# Nanobody edits against a Bacillus atrophaeus zeta toxin family protein

Target, a zeta toxin family protein from Bacillus atrophaeus: MPKYYTGFKIKSKGYFVTLIIVDVPIEIAKERNKVRYMKTGRMVPESILMKTHQAIPSSYLALKDYVDEYYLYDTRNGKPVLIAEKNQENGEIIHESELLEEFLKKMN

Starting nanobody, numbered sequentially along the chain: QVQLQESGGGLVQPGGSLRLSCAASGDISTILLSGWYRQSPGKQRELVATITLSGRTNHVYSVKGRFTISRENAKNAWYLQMNSLKPEDTGVYYCHAWDIFLEDSWGQGTQVTVSS

Structure prediction before any mutation:
Amino acid sequence: MPKYYTGFKIKSKGYFVTLIIVDVPIEIAKERNKVRYMKTGRMVPESILMKTHQAIPSSYLALKDYVDEYYLYDTRNGKPVLIAEKNQENGEIIHESELLEEFLKKMN
Amino acid sequence: QVQLQESGGGLVQPGGSLRLSCAASGDISTILLSGWYRQSPGKQRELVATITLSGRTNHVYSVKGRFTISRENAKNAWYLQMNSLKPEDTGVYYCHAWDIFLEDSWGQGTQVTVSS
């Protein structure tokens, strides 16, 4: 699978499942894809990048209730901003509602 | 990609303690998940513990109550405190990270030997 600058990973520790999701605006993902190509010779075709960006919010919604914890980050500025999380202590917490709405709108 | 280096391994008697350190080459505020894995001879590398950027920890059942992962952003490092060591804990311990690009980084490993 070509690497993305938006995506998710699942870490399973026995029966405990952690989902980490990373997001950026599509224009930043395109720019990061170009920079990677210039440095490594590897790039994701733009059509695949666009399709993945549109699919990630649907995957988040489908998975979030089935994992033990999740962490959704925006990384547009090169530093993670925690948009939303679910943890065993506090349940689901939305930290950045406008960023969450922006993320969810990508499904279209 | 961050470079990782383990230290603190060694030879210890059963019941003893060791503290492993993972030093990162850069600012770990961009590391979303930090962890420790281990590999015993003839076996596959297995997860031991994880800690998230926000400080949430998880330990596999076989080490729960004996091992503690911790993270110190100011020192660009995370640690594994290993108490009540057993011969079964013998192996090469690797530190691991997922960064904001969801790329893996691995250390080179440090040997832990628990033997009489």

All structures and outcomes here are predictions from a structural model, unverified by experiment.

Round 1. What happens when the starting nanobody, our first baseline, takes L32G in CDR1 and E103Y in CDR3? Prediction: The pair is expected to hurt badly. L32 lies against target I20, Y73 and P80, while E103 has no stable partner. The variant cannot be placed reliably. Stripping a hydrophobic side chain is a plausible cause, but the two edits are not separated.

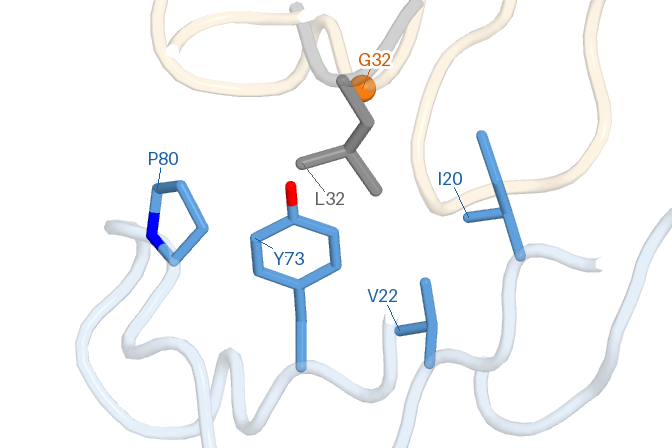
L32G laid onto the baseline pose near target I20, Y73 and P80, with the old side chain gray, the new one orange and target residues blue. Only one of the repeated predictions is pictured each time, with dashes for its possible hydrogen bonds; only those that persist from model to model count as bonds in the text.

Round 2. How does L32V fare? Prediction: It scores below the baseline. Valine keeps target Y73 and P80 but no longer reaches I20. Binder F101 also leaves target R32, while binder S29 and V60 pick up target K79 and K13. The shorter side chain may fill this hydrophobic patch less well.

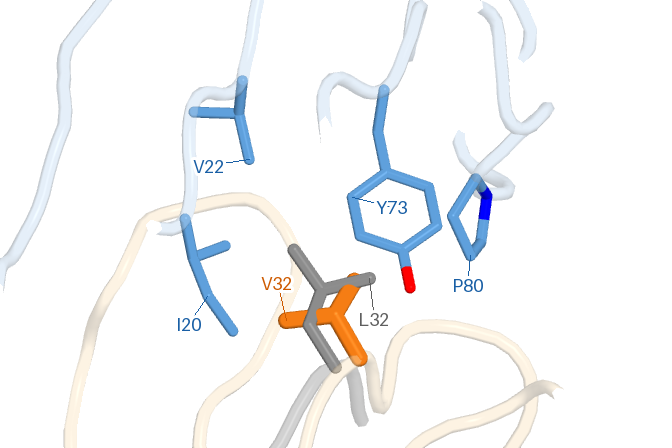
L32V with target I20, V22, Y73 and P80.

Round 3. What does L102F do in CDR3? Prediction: Predicted affinity decreases. Leucine touches target G7, F8, K9 and V22 and makes a backbone hydrogen bond to K9. Phenylalanine keeps G7 and V22 but trades the rest for K3, Y4 and T6, and binder L32 loses target I20. The new packing may not repay the lost hydrogen bond.

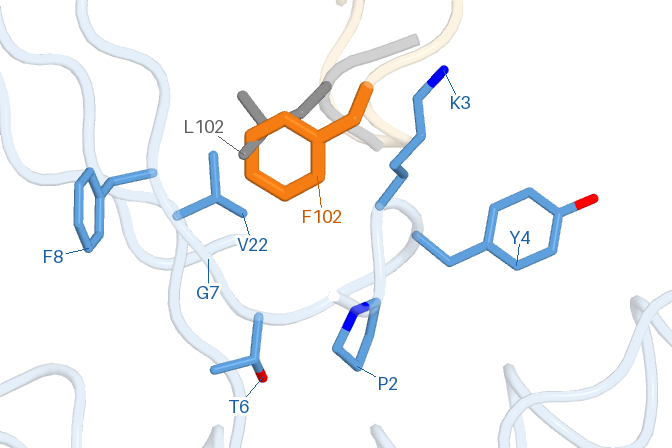
L102F with target K3, Y4, T6, G7, F8 and V22.

Round 4. What follows from T52G in CDR2 together with I100V in CDR3? Prediction: The variant comes out behind. Glycine gives up threonine's contact with target Y71, and valine retains target T75 and P80 but not G78. The nanobody shifts, separating binder L32 from target I20 and binder N58 from target F16. Either edit could be responsible.

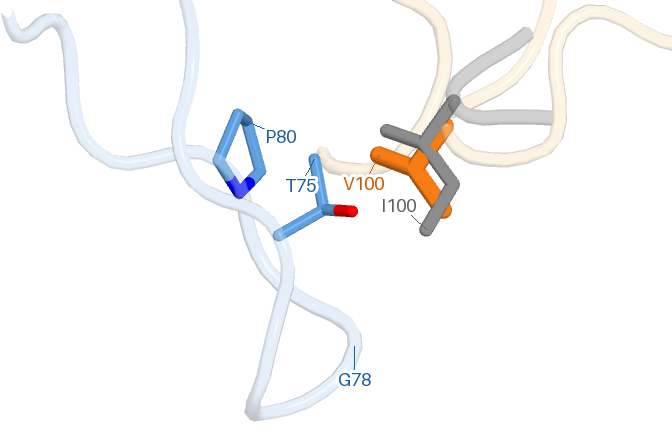
I100V with target T75, G78 and P80.

Round 5. How does L32Y compare with the baseline? Prediction: It is computed to be strongly unfavorable. Leucine's fit against target I20, Y73 and P80 gives way to no dependable binding position. A large ring with a polar tip may be too much for this patch. With valine also behind, leucine appears well sized.

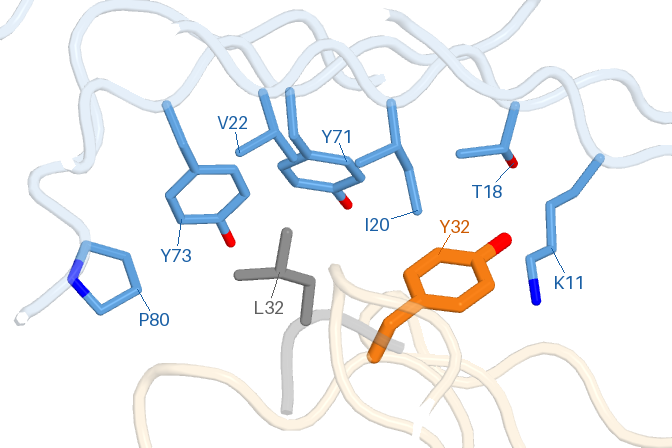
L32Y with target I20, Y71, Y73 and P80.

Round 6. What is the effect of F101W in CDR3? Prediction: The result is essentially level, and the baseline stays. Phenylalanine rests on target Y5 and R32, whereas tryptophan only grazes R32. The contacts do not explain why that loss costs so little.

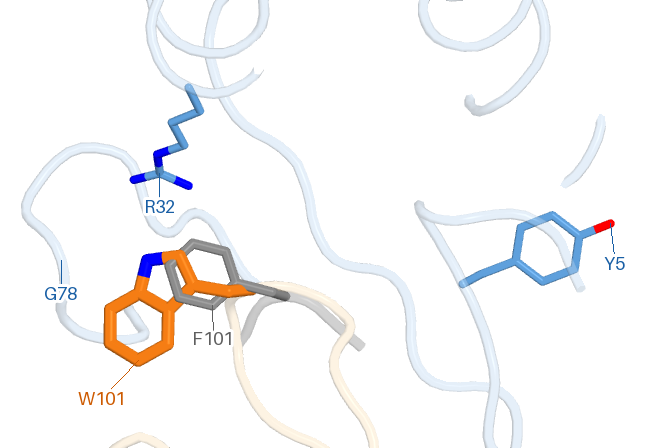
F101W with target Y5, R32 and G78.

Round 7. What about D104E, also in CDR3? Prediction: Predicted affinity hardly moves, so the edit is not kept. Aspartate forms a salt bridge with target K9, while the longer glutamate finds no lasting partner, and binder L32 loses target I20. Neither contact seems essential here.

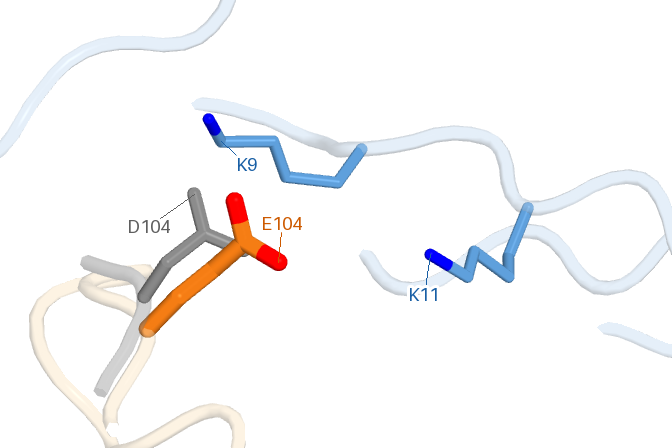
D104E with target K9 and K11.

Round 8. Where does I100F leave the design? Prediction: It scores far below the baseline. Phenylalanine holds on to target T75 and G78 but loses isoleucine's contact with P80. Binder R56 switches its salt bridge from target E89 to E85, and binder F101 leaves target R32. Bulk against this target loop may disturb the wider interface.

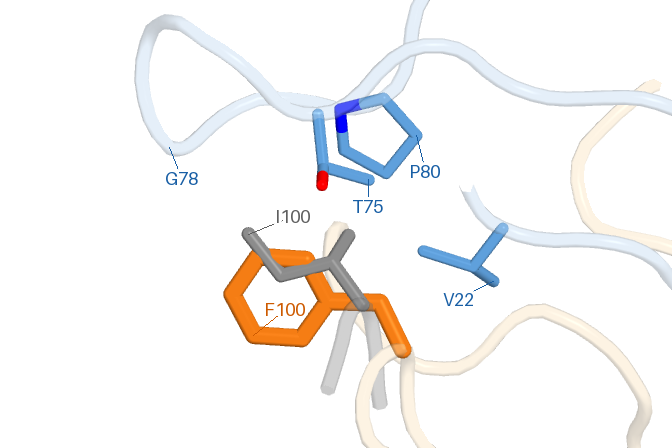
I100F with target T75, G78 and P80.

Round 9. How do T52S and L102D perform together? Prediction: Predicted affinity decreases sharply. Serine still meets target Y71, but aspartate only brushes target K3 and Y4, abandoning leucine's contacts with G7, F8, K9 and V22. The nanobody moves, and binder L32 loses target I20. A charge at a hydrophobic packing position is the likelier cause, though it is not tested alone.

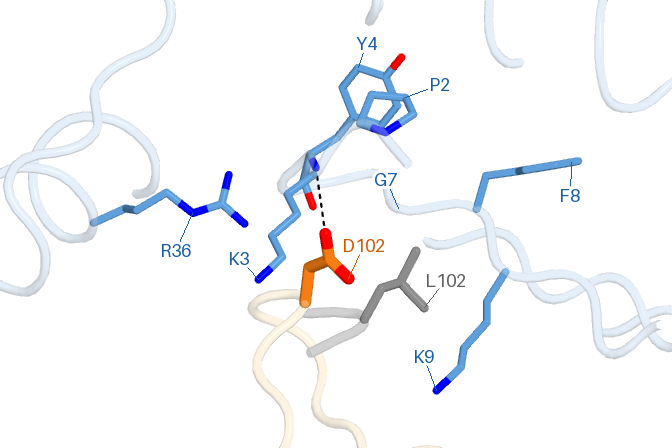
L102D with target K3, Y4, G7, F8 and K9.

Round 10. What comes of L33G in CDR1 plus R56A in CDR2? Prediction: They are expected to hurt greatly. In the baseline, L33 touches target K11 and I20, and R56 lies along target Y71 and N87 while pairing with E89. With both side chains cut back, no reliable complex emerges, and the cost cannot be divided between them.

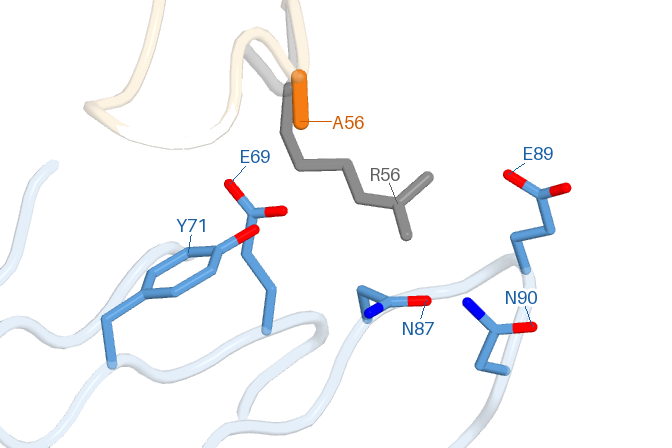
R56A laid onto the baseline pose near target Y71, N87 and E89.

Round 11. What do the neighboring edits L102Y and E103D do? Prediction: They roughly tie with the baseline and are not kept. Of leucine's partners, tyrosine retains only target V22, adding a hydrogen bond to its backbone. Aspartate forms salt bridges with target R36 and K39, where glutamate had no steady partner. Binder F101 gains a backbone hydrogen bond to R36, and binder L32 loses target I20. Gains and losses may cancel.

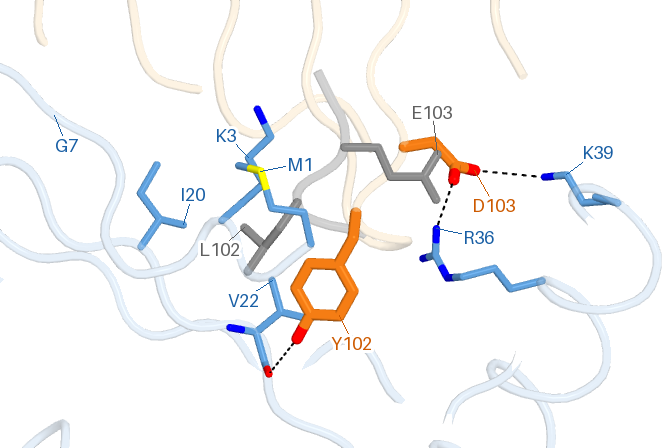
L102Y and E103D with target V22, R36 and K39.

Round 12. What is the result of T52K and L53R in CDR2? Prediction: The pair comes out ahead and becomes the baseline. Lysine keeps threonine's contact with target Y71, reaches T18 and forms a salt bridge with E69. Arginine adds target Y73 to leucine's contact with P80. Binder S54 now packs against and hydrogen bonds to target Y71, and binder F101 gains a backbone hydrogen bond to target R36, although binder L32 loses target I20. Long, basic side chains plausibly suit these aromatic and acidic strands, but the credit is shared.

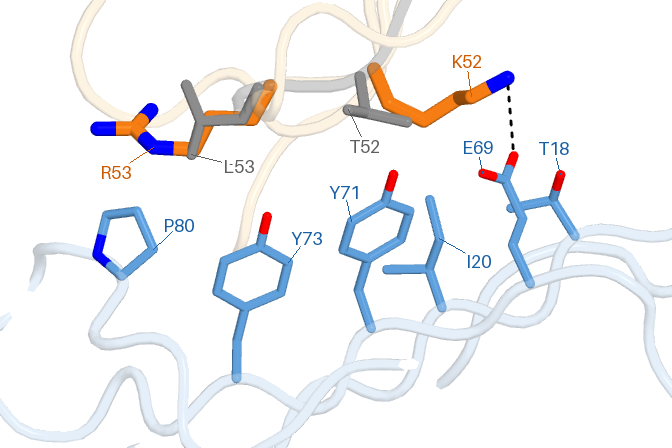
T52K and L53R with target T18, E69, Y71, Y73 and P80.

Round 13. How do L33F and D104E affect this baseline? Prediction: They are computed to be highly unfavorable. Phenylalanine touches target I20 as leucine does, while glutamate drops aspartate's salt bridge, which in this baseline is with target K3. The nanobody shifts, parting binder K52 from target T18 and binder S54 from target Y71. D104E was neutral on the earlier baseline, so suspicion falls on the bulky ring.

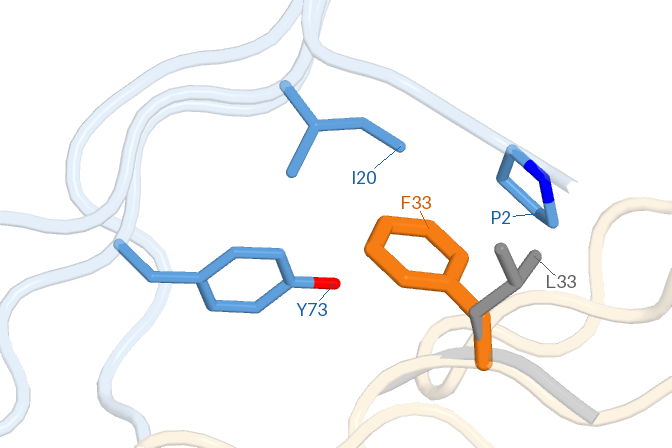
L33F with target P2, I20 and Y73.

Round 14. What happens with R53L and N58F in CDR2? Prediction: The variant scores below the baseline. Going back to leucine keeps target P80 but forfeits Y73, and phenylalanine meets only target F16, as asparagine does. As the nanobody repositions, binder L32 regains target I20, but binder K52 and S54 lose target T18 and Y71, respectively. This fits a useful role for R53, although N58F could also be the cause.

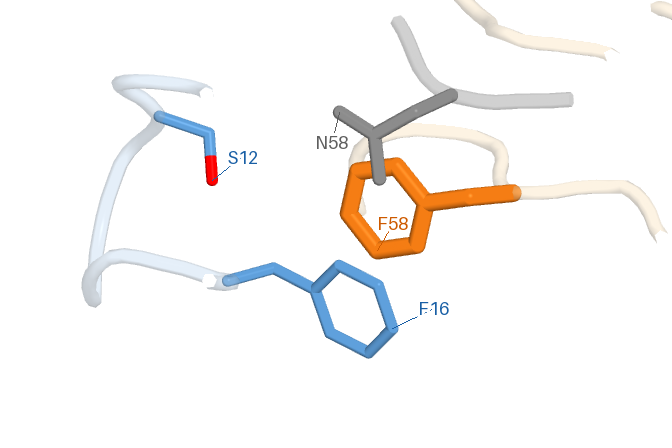
N58F with target S12 and F16.

Round 15. How does the design respond to S29R in CDR1 with R56L? Prediction: It falls far behind in the prediction. S29 merely skims target P80, whereas R56 hydrogen bonds to target N87 and forms a salt bridge with E89. Leucine's side chain can do neither, and the variant has no trustworthy placement. This echoes round 10, though again R56 is not changed alone.

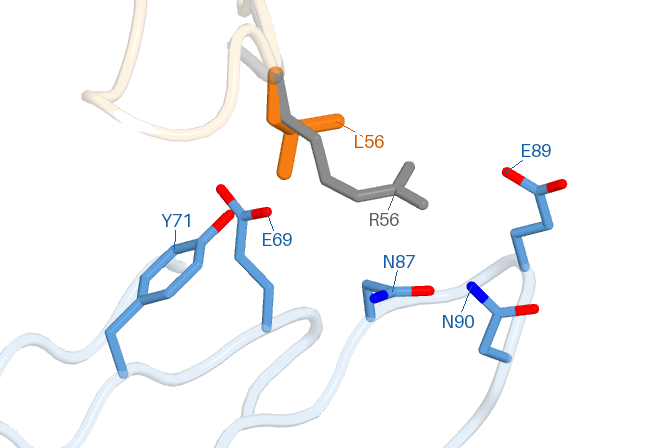
R56L laid onto the baseline pose near target Y71, N87 and E89.

Round 16. What do L33M and D104Q bring? Prediction: Predicted affinity decreases. Methionine preserves the contact with target I20, but neutral glutamine loses the salt bridge to target K3. Binder W98 leaves target I20 and binder F101 loses its hydrogen bond to target R36, while binder Y61 gains target S12. A loosened CDR3 may explain the decline, and either edit could produce it.

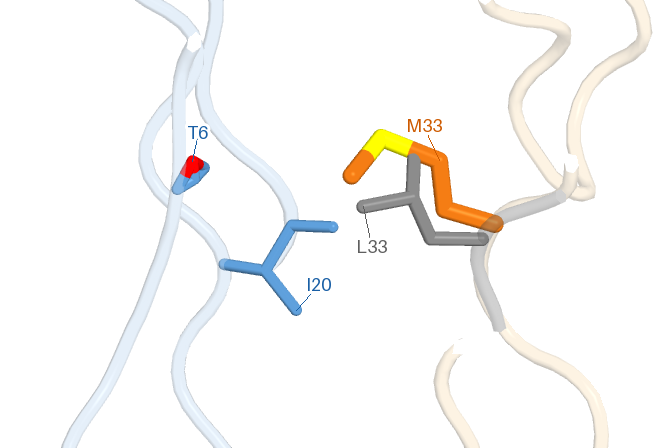
L33M with target T6 and I20.

Round 17. What does I100A do? Prediction: It is expected to help and joins the baseline. Isoleucine spans target T75, G78 and P80. Alanine touches only T75 but adds a backbone hydrogen bond to it. A small side chain may let the main chain settle closer, consistent with the predicted cost of phenylalanine. The valine of round 4 came with another edit, so it says little about size.

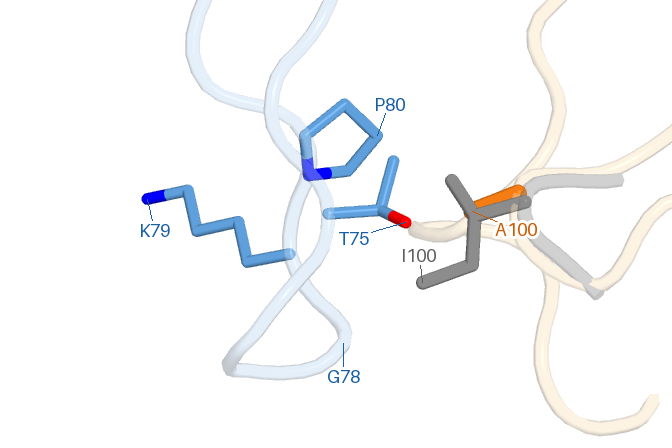
I100A with target T75, G78, K79 and P80.

Round 18. How do L33V and E103L fare together? Prediction: They are computed to be favorable, and both are carried forward. Valine has only a light touch on target I20, where leucine packed. At 103, leucine replaces the salt bridge that glutamate now makes to target R36 with packing, and binder L102 also reaches R36. The arginine's hydrocarbon stem may offer a useful nonpolar surface, but neither edit is isolated.

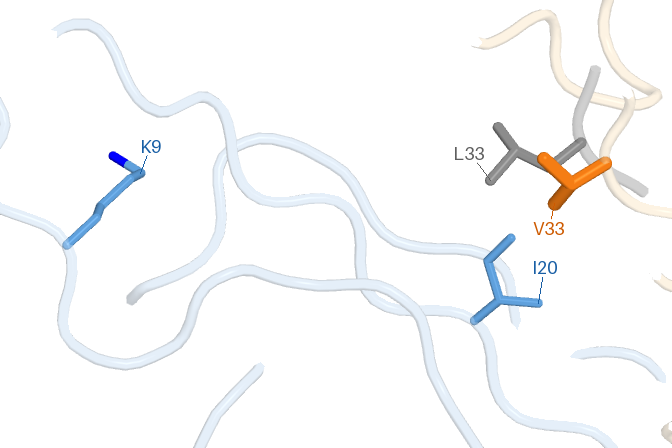
L33V with target K9 and I20.

The best design overall carries L33V, T52K, L53R, I100A and E103L. It scores far above the start in the prediction, with a confidently modelled interface.

Final nanobody: QVQLQESGGGLVQPGGSLRLSCAASGDISTILVSGWYRQSPGKQRELVATIKRSGRTNHVYSVKGRFTISRENAKNAWYLQMNSLKPEDTGVYYCHAWDAFLLDSWGQGTQVTVSS

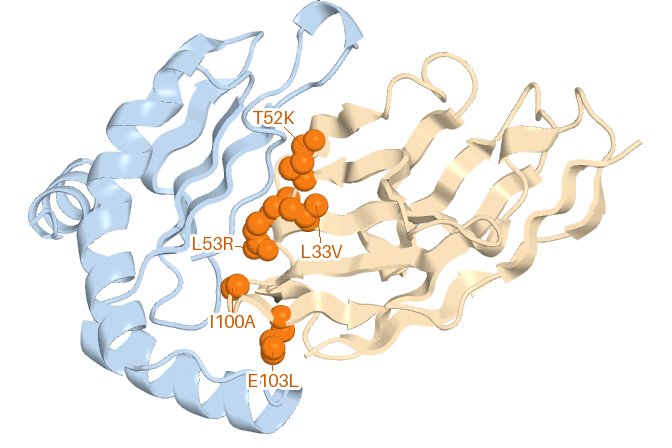
The final complex, with the target pale blue, the nanobody pale orange and side chains that differ from the start as orange spheres.

For this target, the predictions favor leucine at binder 32 against target Y73 and P80, and a long-armed, basic CDR2. There, binder K52 pairs with target E69, R53 lies on target Y73 and P80, S54 hydrogen bonds to target Y71, and R56 engages target N87 and E89. In CDR3, they favor a small residue at binder 100, whose backbone can reach target T75, among hydrophobic neighbors: binder W98 on target I20 and V22, F101 on target R32, L102 on target M1, V22 and R36, and L103 on target R36. Valine appears sufficient at binder 33.

The predictions disfavor valine or tyrosine at binder 32 and phenylalanine at 100 or 102. On the weaker evidence of paired edits, they also argue against a ring at binder 33, a negative charge at 102 and replacing R56.